Side-chain changes in a minibinder against a CYTH domain protein

The target was a CYTH domain-containing protein from unclassified Candidatus Altiarchaeales: MIEIEVKARIDDFDDMGGRLDELGAEFQGMESHVDIYFNHPRKDFRRTDEALRVRKTDGRCFLVYKGPKIGDANTKTREEIEIGIDGDLCKDLVEILDRLDFRRAAVVRKDRWVYKTRNLEICLDDVEGLGKFIEVETLKEMSMNAEEIFDFMEKLGVSRDEFITESYLELLMHGV

The starting binder had 76 residues: LSEEEKARLRAEARREALEAFRSLRNSFRAQARAAAAGEDDPFGLPDEDFLNDPDYLRQLRAINQQYISTDRALRQ

Folding the sequences together gives this model.
């Protein structure tokens, strides 16, 4: 599946939450995420522009593969493959990866507020060690172009100059 | 209620929900950290096992549901 998203820094969740309310975005819930990113000694995912992640959240566990960035430099567009399992099984999943010589490269911890419109998912993230961000993406079942995301961001007062194409993992690694 | 009053009430509900969420998470994380004292875990997984705790999940759902209900009521 192809995922299109845009990211930008924000200063204040309450101000941005108010702007989202004015645009009719509907709050869906708050989540806590622990994202464990893996690398492999025989395949450096930074060089191949891939990502392998285990996410722990709200009694669930997700294994996610993200392929290399596709197409335009203005958005984060990647193939994504995701499997969800019961949170009680997350430790076993990580153990399997460890047995197969995958190495834990980073952990990203964040709190996330989730909003939705008809066509978009909007996340306000408070990321440990990085600060606060907004991410806007197309809903996975919708066929749409990046222009709808750009238009929505402009209405929130976020210009294209503020867009960040790096993942949280990349931002943490660059700060090293 | 005026649109201005609705916006103010939604902002207050949002702030209250945020504070409740942070308090809940911090409390359970502290309990998990205390329970894991003396264990070496390079991933910090014991510190984050609270994400599967039924009591944590129940309370998180209650906070989310209360705010979602308030937000929907104020949009009408």
């Amino acid at each position: 599946m192809i995922e299109i998203e845009v990211k930008a820094r924000i200063d204040d969740f309450d101000d941005m939450g108010g702007r989202l309310d004015e645009l009719g975005a509907e709050f869906q819930g708050m989540e806590s995420h622990v994202d464990i990113y893996f690398n492999h000694p025989r395949k450096d995912f930074r060089r191949t522009d891939e990502a392998l992640r285990v996410r722990k959240t709200d009694g669930r566990c997700f294994l996610v593969y993200k392929g290399p960035k596709i197409g335009d430099a203005n958005t984060k567009t990647r193939e994504e493959i995701e499997i969800g399992i019961d949170g009680d099984l997350c430790k076993d999943l990580v153990e399997i990866l460890d047995r197969l010589d995958f190495r834990r490269a980073a952990v990203v911890r964040k709190d996330r507020w989730v909003y939705k419109t008809r066509n978009l998912e909007i996340c306000l993230d408070d990321v440990e060690g990085l600060g606060k961000f907004i991410e806007v993406e197309t809903l996975k079942e919708m066929s749409m172009n990046a222009e709808e995301i750009f238009d929505f961001m402009e209405k929130l007062g976020v210009s294209r100059d503020e867009f960040i194409t790096e993942s949280y993992l990349e931002l943490l690694m660059h700060g090293v | 209620l005026s649109e201005e009053e609705k916006a103010r009430l939604r902002a207050e509900a949002r702030r209250e929900a945020l504070e409740a969420f942070r308090s809940l998470r911090n409390s359970f994380r502290a309990q998990a950290r205390a329970a894991a004292a003396g264990e070496d875990d390079p991933f910090g997984l014991p510190d984050e096992d609270f994400l599967n705790d039924p009591d944590y999940l129940r309370q998180l759902r209650a906070i989310n549901q209360q705010y979602i209900s308030t937000d929907r009521a104020l949009r009408q």

The site lay mainly on the target's strands, where nonpolar Phe27, Met30, Val34 and Trp113 sat among charged residues such as Lys56, Arg109 and Asp111. The binder approached with three helices and a loop. All structures and binding effects described here were computed, and none was measured.

Mutated residues always belong to the binder, and their contact partners to the target. Each variant was compared with the working design, the best one up to that point.

1. Leu60 to Phe and Arg72 to Glu altered helix 3, where Leu60 grazed Met30 and Asp58, and Arg72 formed a salt bridge with Glu26. The variant was predicted to bind worse. Phe60 packed against Met30, Glu31 and Asp58, but Glu72 found no steady partner. Reversing a charge near an acidic residue may have outweighed the added packing.

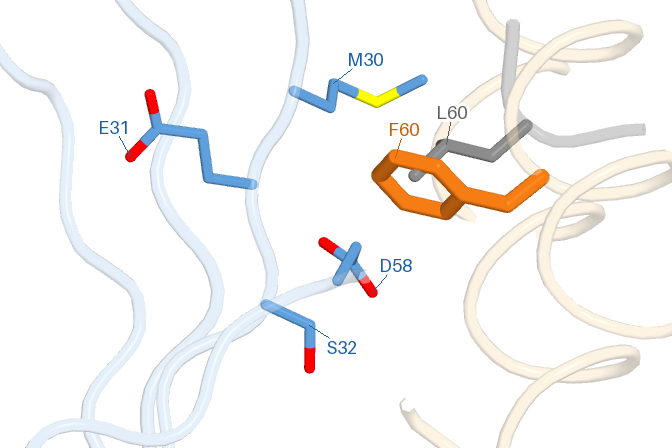
Leu60 to Phe near target Met30, Glu31 and Asp58, with the old side chain gray, the new one orange and target residues blue. Here and below, any dashes link polar atoms that lie close in one sampled model; only those that persist from model to model count as bonds in the text.

2. Phe43 to Asp replaced a loop residue that lay against Arg104. Predicted binding was unchanged, and the mutation was not kept. Asp43 made a backbone hydrogen bond to Arg104, and binder Asp47 gained a salt bridge with Arg109, perhaps offsetting the missing ring.

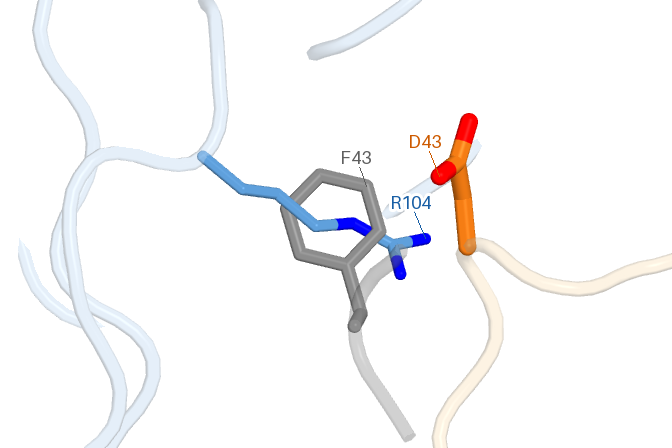
Phe43 to Asp beside target Arg104.

3. Phe21 to Leu came with Ile68 to Phe. In helix 1, Phe21 covered Met30, Glu31, Ser32 and Asp111, while Ile68 in helix 3 touched Phe27. The modelled interface deteriorated. Phe68 spread over Phe27, Gln28 and Gly29, but Leu21 reached only Met30, and binder Asn64 lost its hydrogen bond to the Met30 backbone. Either mutation could have been responsible.

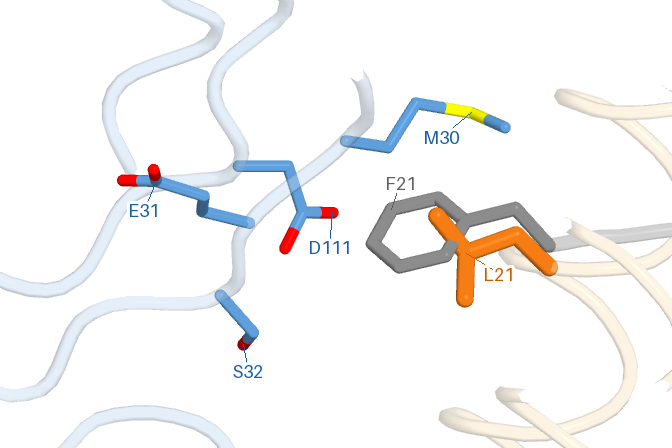
Phe21 to Leu with target Met30, Glu31, Ser32 and Asp111.

4. Phe43 to Tyr modified the ring on Arg104, and Leu57 to Ala shortened a helix 3 residue resting on Asp58 and Gly59. This pair was inferior by the score. Tyr43 moved to Val94 and Asp98, hydrogen bonding to the latter, while Ala57 only brushed Asp58. The new loop contacts apparently did not repay the lost packing.

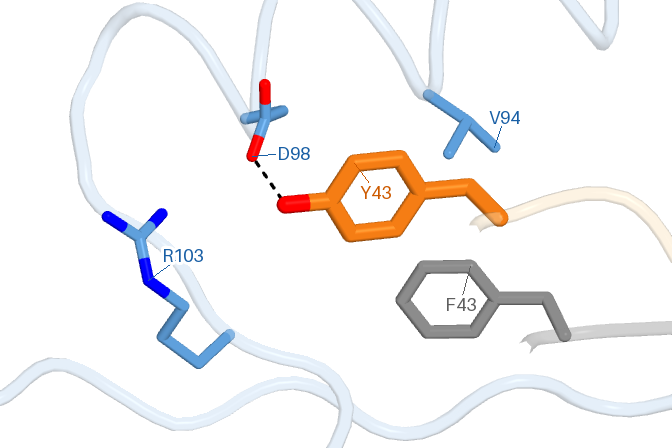
Phe43 to Tyr with target Val94, Asp98 and Arg103.

5. Leu45 to Glu charged a helix 2 position that lightly touched Ile36 and Lys56. Predicted binding stayed about level, and the leucine remained. Glu45 only skimmed Arg104, so one marginal contact seems to have replaced another.

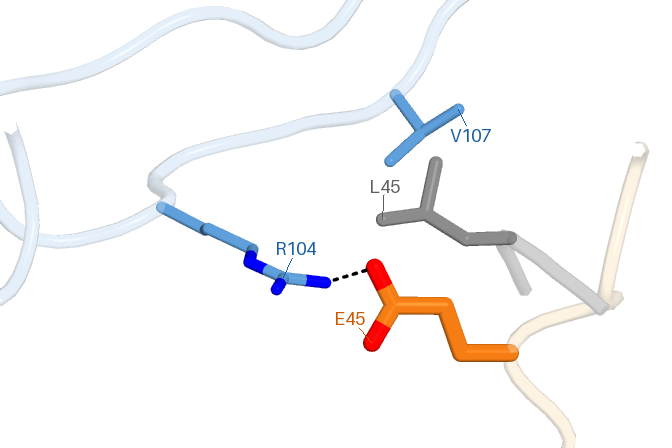
Leu45 to Glu near target Arg104 and Val107.

6. Ala17 to Phe enlarged a helix 1 residue sitting against Met30. It was predicted to impair binding. The ring reached Phe27 as well, but binder Phe21, Arg22 and Asn64 lost their respective contacts with Glu31, Asp126 and Gly29. The extra bulk probably displaced its neighbors.

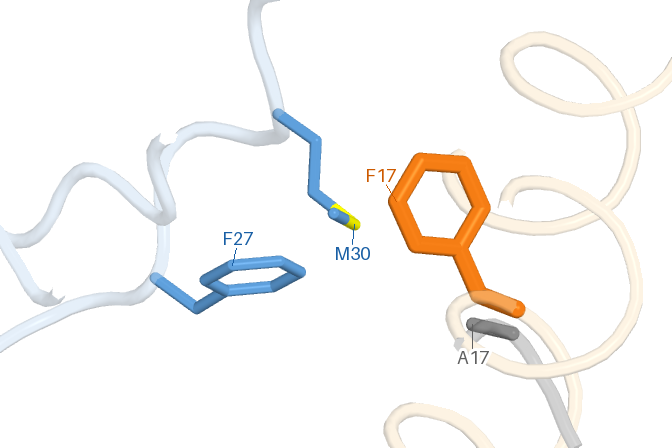
Ala17 to Phe beside target Phe27 and Met30.

7. Leu51 to Asn changed a helix 2 residue that packed against Val34 and Lys56 and shared a backbone hydrogen bond with Gly59. Predicted binding was reduced. Only the backbone bond survived, suggesting that a short polar amide could not replace leucine's nonpolar surface.

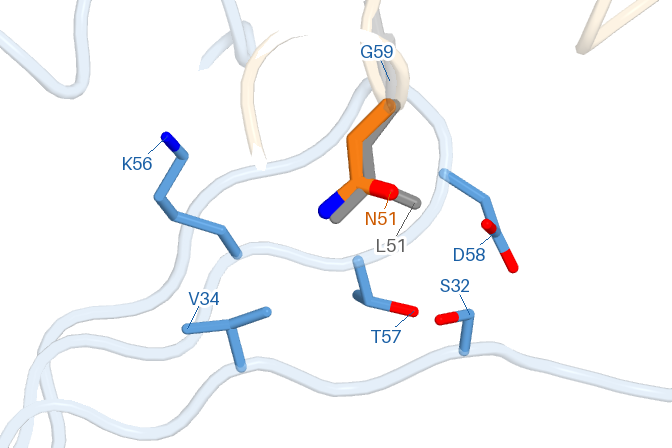
Leu51 to Asn near target Val34, Lys56 and Gly59.

8. Phe43 to Leu was paired with Asn52 to Leu. Phe43 leaned on Arg104, and Asn52 in helix 2 touched Gly87 and hydrogen bonded to its backbone. The variant scored as inferior. Leu43 hardly reached Arg104, and Leu52 contacted Gly59 and Gly87 without the hydrogen bond, which its side chain cannot make. Either loss may have mattered.

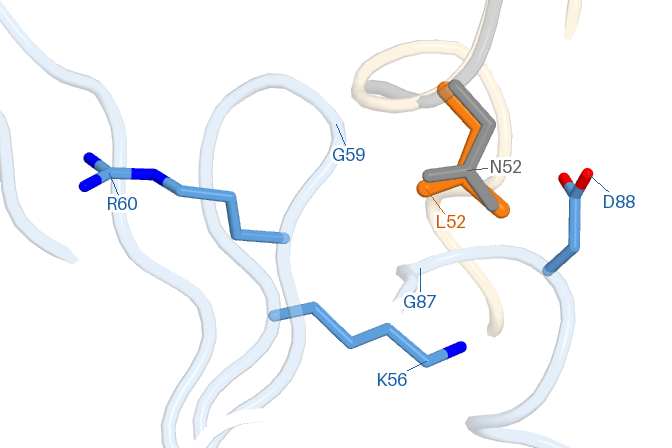
Asn52 to Leu near target Gly59, Gly87 and Asp88.

9. Arg14 to Lys accompanied Asn52 to Lys. In helix 1, Arg14 touched Gly17, formed salt bridges with Asp14 and Asp21, and bonded to the Asp14 backbone, while Asn52 held Gly87. The design was predicted to bind far worse. Lys14 kept Asp21 and reached Trp113 and Tyr115 but let go of Asp14, and Lys52 made only glancing contacts. Binder Arg22 and Arg29 also lost salt bridges. Lysine apparently did not reproduce the original polar geometry at one or both positions.

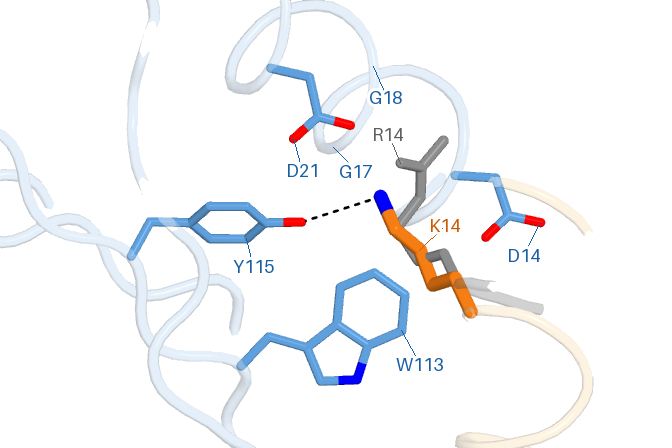
Arg14 to Lys among target Asp14, Asp21, Trp113 and Tyr115.

10. Leu18 to Met was combined with Glu48 to Asp. Leu18 in helix 1 lay on Trp113, and Glu48 in helix 2 packed against Val34 and Arg109, forming a salt bridge with the latter. The modelled interface improved, and this became the working design. Met18 touched both Phe13 and Trp113, while Asp48 kept Val34 and the salt bridge. Flexible methionine may have fitted the aromatic pair better, although neither mutation was tested alone.

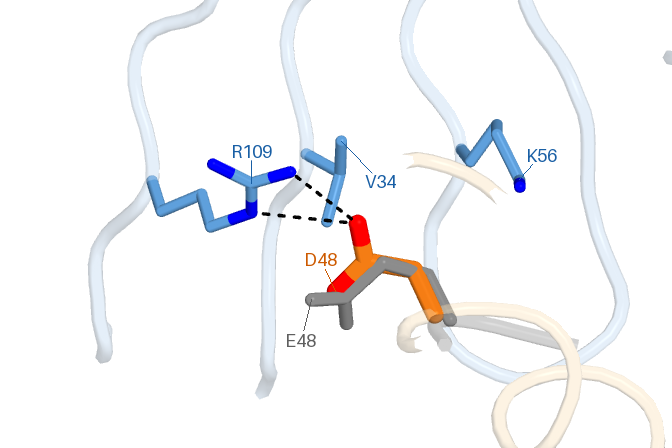
Glu48 to Asp with target Val34, Lys56 and Arg109.

11. Phe21 to Leu returned, now with Asp48 to Thr. Phe21 lay on Met30 and Asp111, and Asp48 on Val34, paired with Arg109. Together they were predicted to impair binding. Leu21 touched Met30 and Trp113, and Thr48 traded the salt bridge for a hydrogen bond to Lys56. The binder's loop also lost contacts with Arg104 and Ala105. Losing the ring, the charge or both could explain the result.

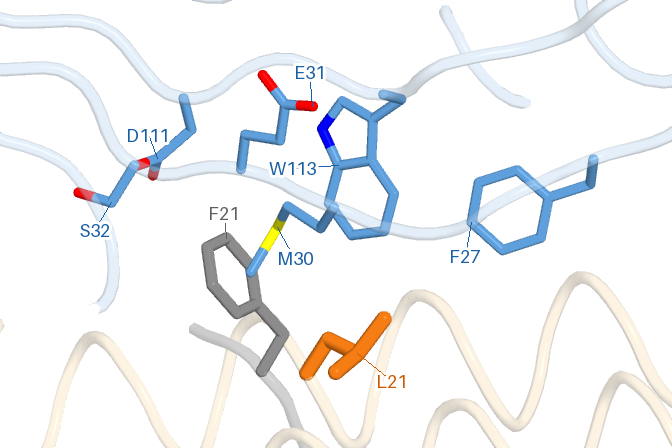
Phe21 to Leu near target Met30, Asp111 and Trp113.

12. Phe43 to Gln replaced a residue that by now lay along Arg104, Ala105, Ala106 and Val107, with a backbone hydrogen bond to Arg109. Predicted binding fell. Gln43 scarcely met Arg104, and binder Asp41 and Leu45 lost their hold on that residue. The ring probably anchored the loop in this design, unlike the starting one, where it touched less and aspartate was tolerated.

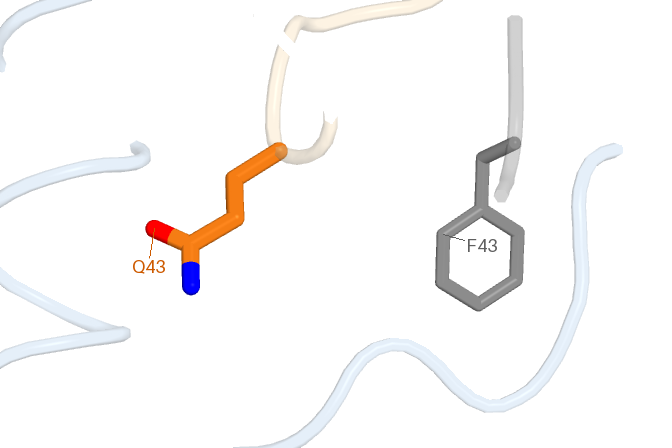
Phe43 to Gln, with no target residue near enough to be drawn.

13. Leu51 to Lys put a charge at the position contacting Val34, Lys56 and Gly59. The modelled interface deteriorated. Lys51 kept those contacts, touched Thr57 and hydrogen bonded to Ser32, so contacts alone do not explain the decline. A positive charge beside target Lys56 may have been costly, and the earlier asparagine also suggested a preference for a nonpolar residue.

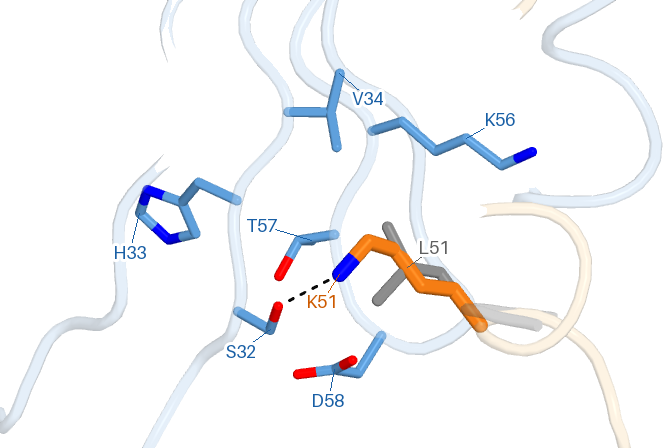
Leu51 to Lys among target Ser32, Val34, Lys56 and Thr57.

14. Tyr67 to Met exchanged a helix 3 residue stacked against Phe27. The variant was superior by the score and became the working design. Met67 still packed against Phe27, and binder Tyr56 gained a hydrogen bond to Ser32. The more pliable side chain may have let the helix settle.

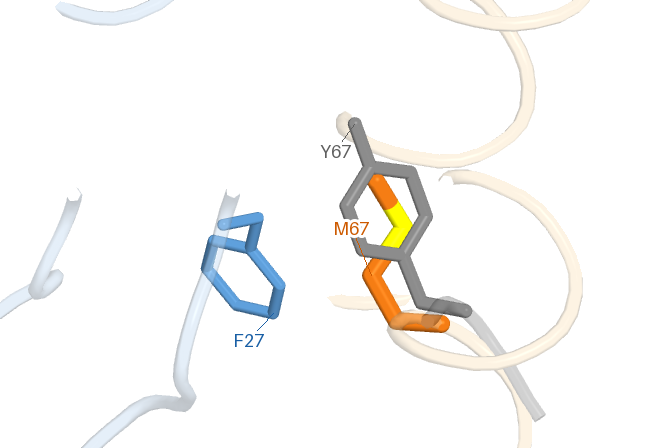
Tyr67 to Met beside target Phe27.

15. Leu45 to Glu and Asp47 to Glu both altered helix 2. Leu45 now nestled against Ile36, Arg104 and Val107, whereas Asp47 had no steady partner. Predicted binding was essentially unchanged, and neither was adopted. Both glutamates formed salt bridges with Arg109, possibly balancing the lost leucine packing and fewer loop contacts.

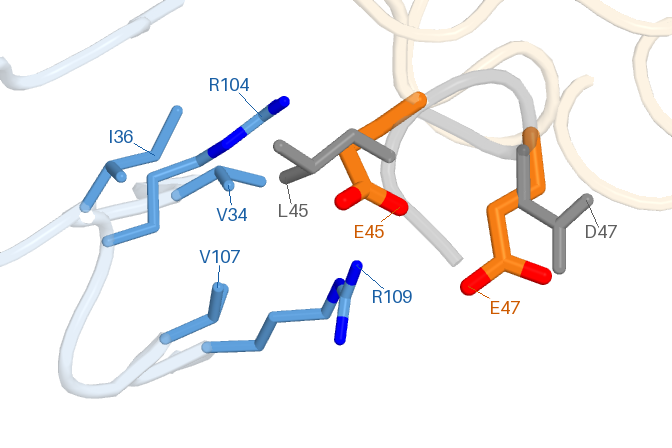
Leu45 to Glu and Asp47 to Glu near target Ile36, Arg104, Val107 and Arg109.

16. Phe21 to Ala and Asn64 to Ser shrank two residues around Met30. Phe21 also covered Glu31 and Asp111, while Asn64 in helix 3 touched Gly29 and bonded to the Met30 backbone. The pair was predicted to bind worse. Ala21 retained only Met30, and Ser64 made faint contacts without the hydrogen bond. The shorter side chains probably left this strand poorly covered.

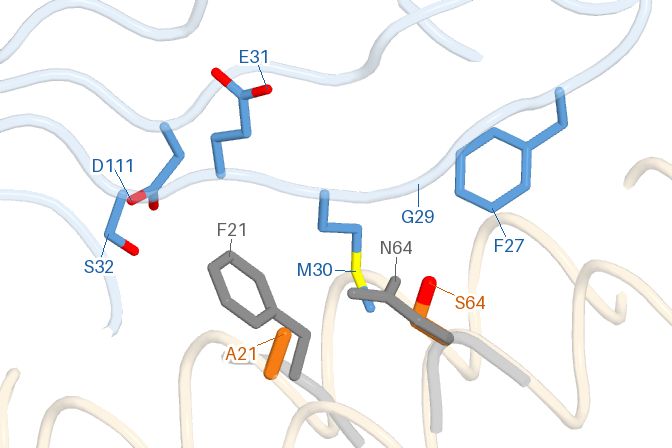
Phe21 to Ala and Asn64 to Ser around target Gly29, Met30, Glu31 and Asp111.

17. Asp49 to Gln came with Met67 to Ile. Asp49 in helix 2 formed salt bridges with Lys56 and Lys91, and Met67 rested on Phe27. Predicted binding hardly moved, so the working design stood. Ile67 kept Phe27, but Gln49 had no lasting contact. Those salt bridges may have contributed little, unless isoleucine compensated.

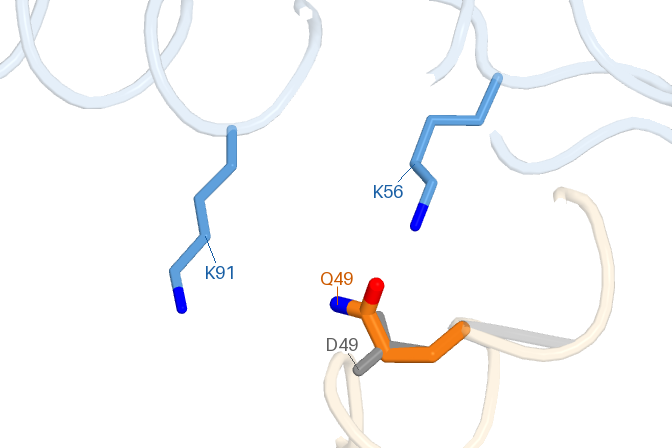
Asp49 to Gln near target Lys56 and Lys91.

The best design carried Leu18 to Met, Glu48 to Asp and Tyr67 to Met. It had a confidently modelled interface and was predicted to bind far better than the start: LSEEEKARLRAEARREAMEAFRSLRNSFRAQARAAAAGEDDPFGLPDDDFLNDPDYLRQLRAINQQMISTDRALRQ

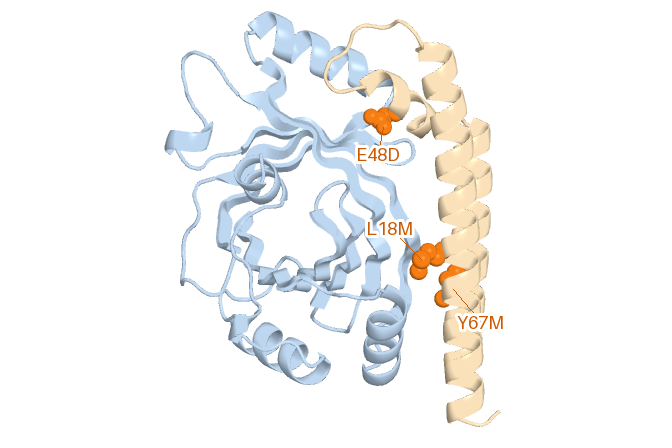
The final complex, with the target pale blue, the binder pale orange and side chains that differ from the start as orange spheres.

For this target, the predictions favored nonpolar packing at several binder positions: Leu51 on target Val34 and Lys56, Phe43 along target Arg104 to Val107, and methionine, or perhaps isoleucine, at 67 on target Phe27. Paired mutations gave less certain support for Phe21 over target Met30 and Met18 against target Phe13 and Trp113.

Among the binder's polar residues, and again from paired mutations, they favored Arg14 facing target Asp21, an acid at 48 facing target Arg109, and Asn52 and Asn64 bonding to the target backbone. Positions 45, 47 and 49 appeared more forgiving. The changes to avoid, by these predictions, were a bulky ring at 17, a polar or positive residue at 51, a smaller side chain at 21, and glutamine at 43 once the loop had settled against the strand.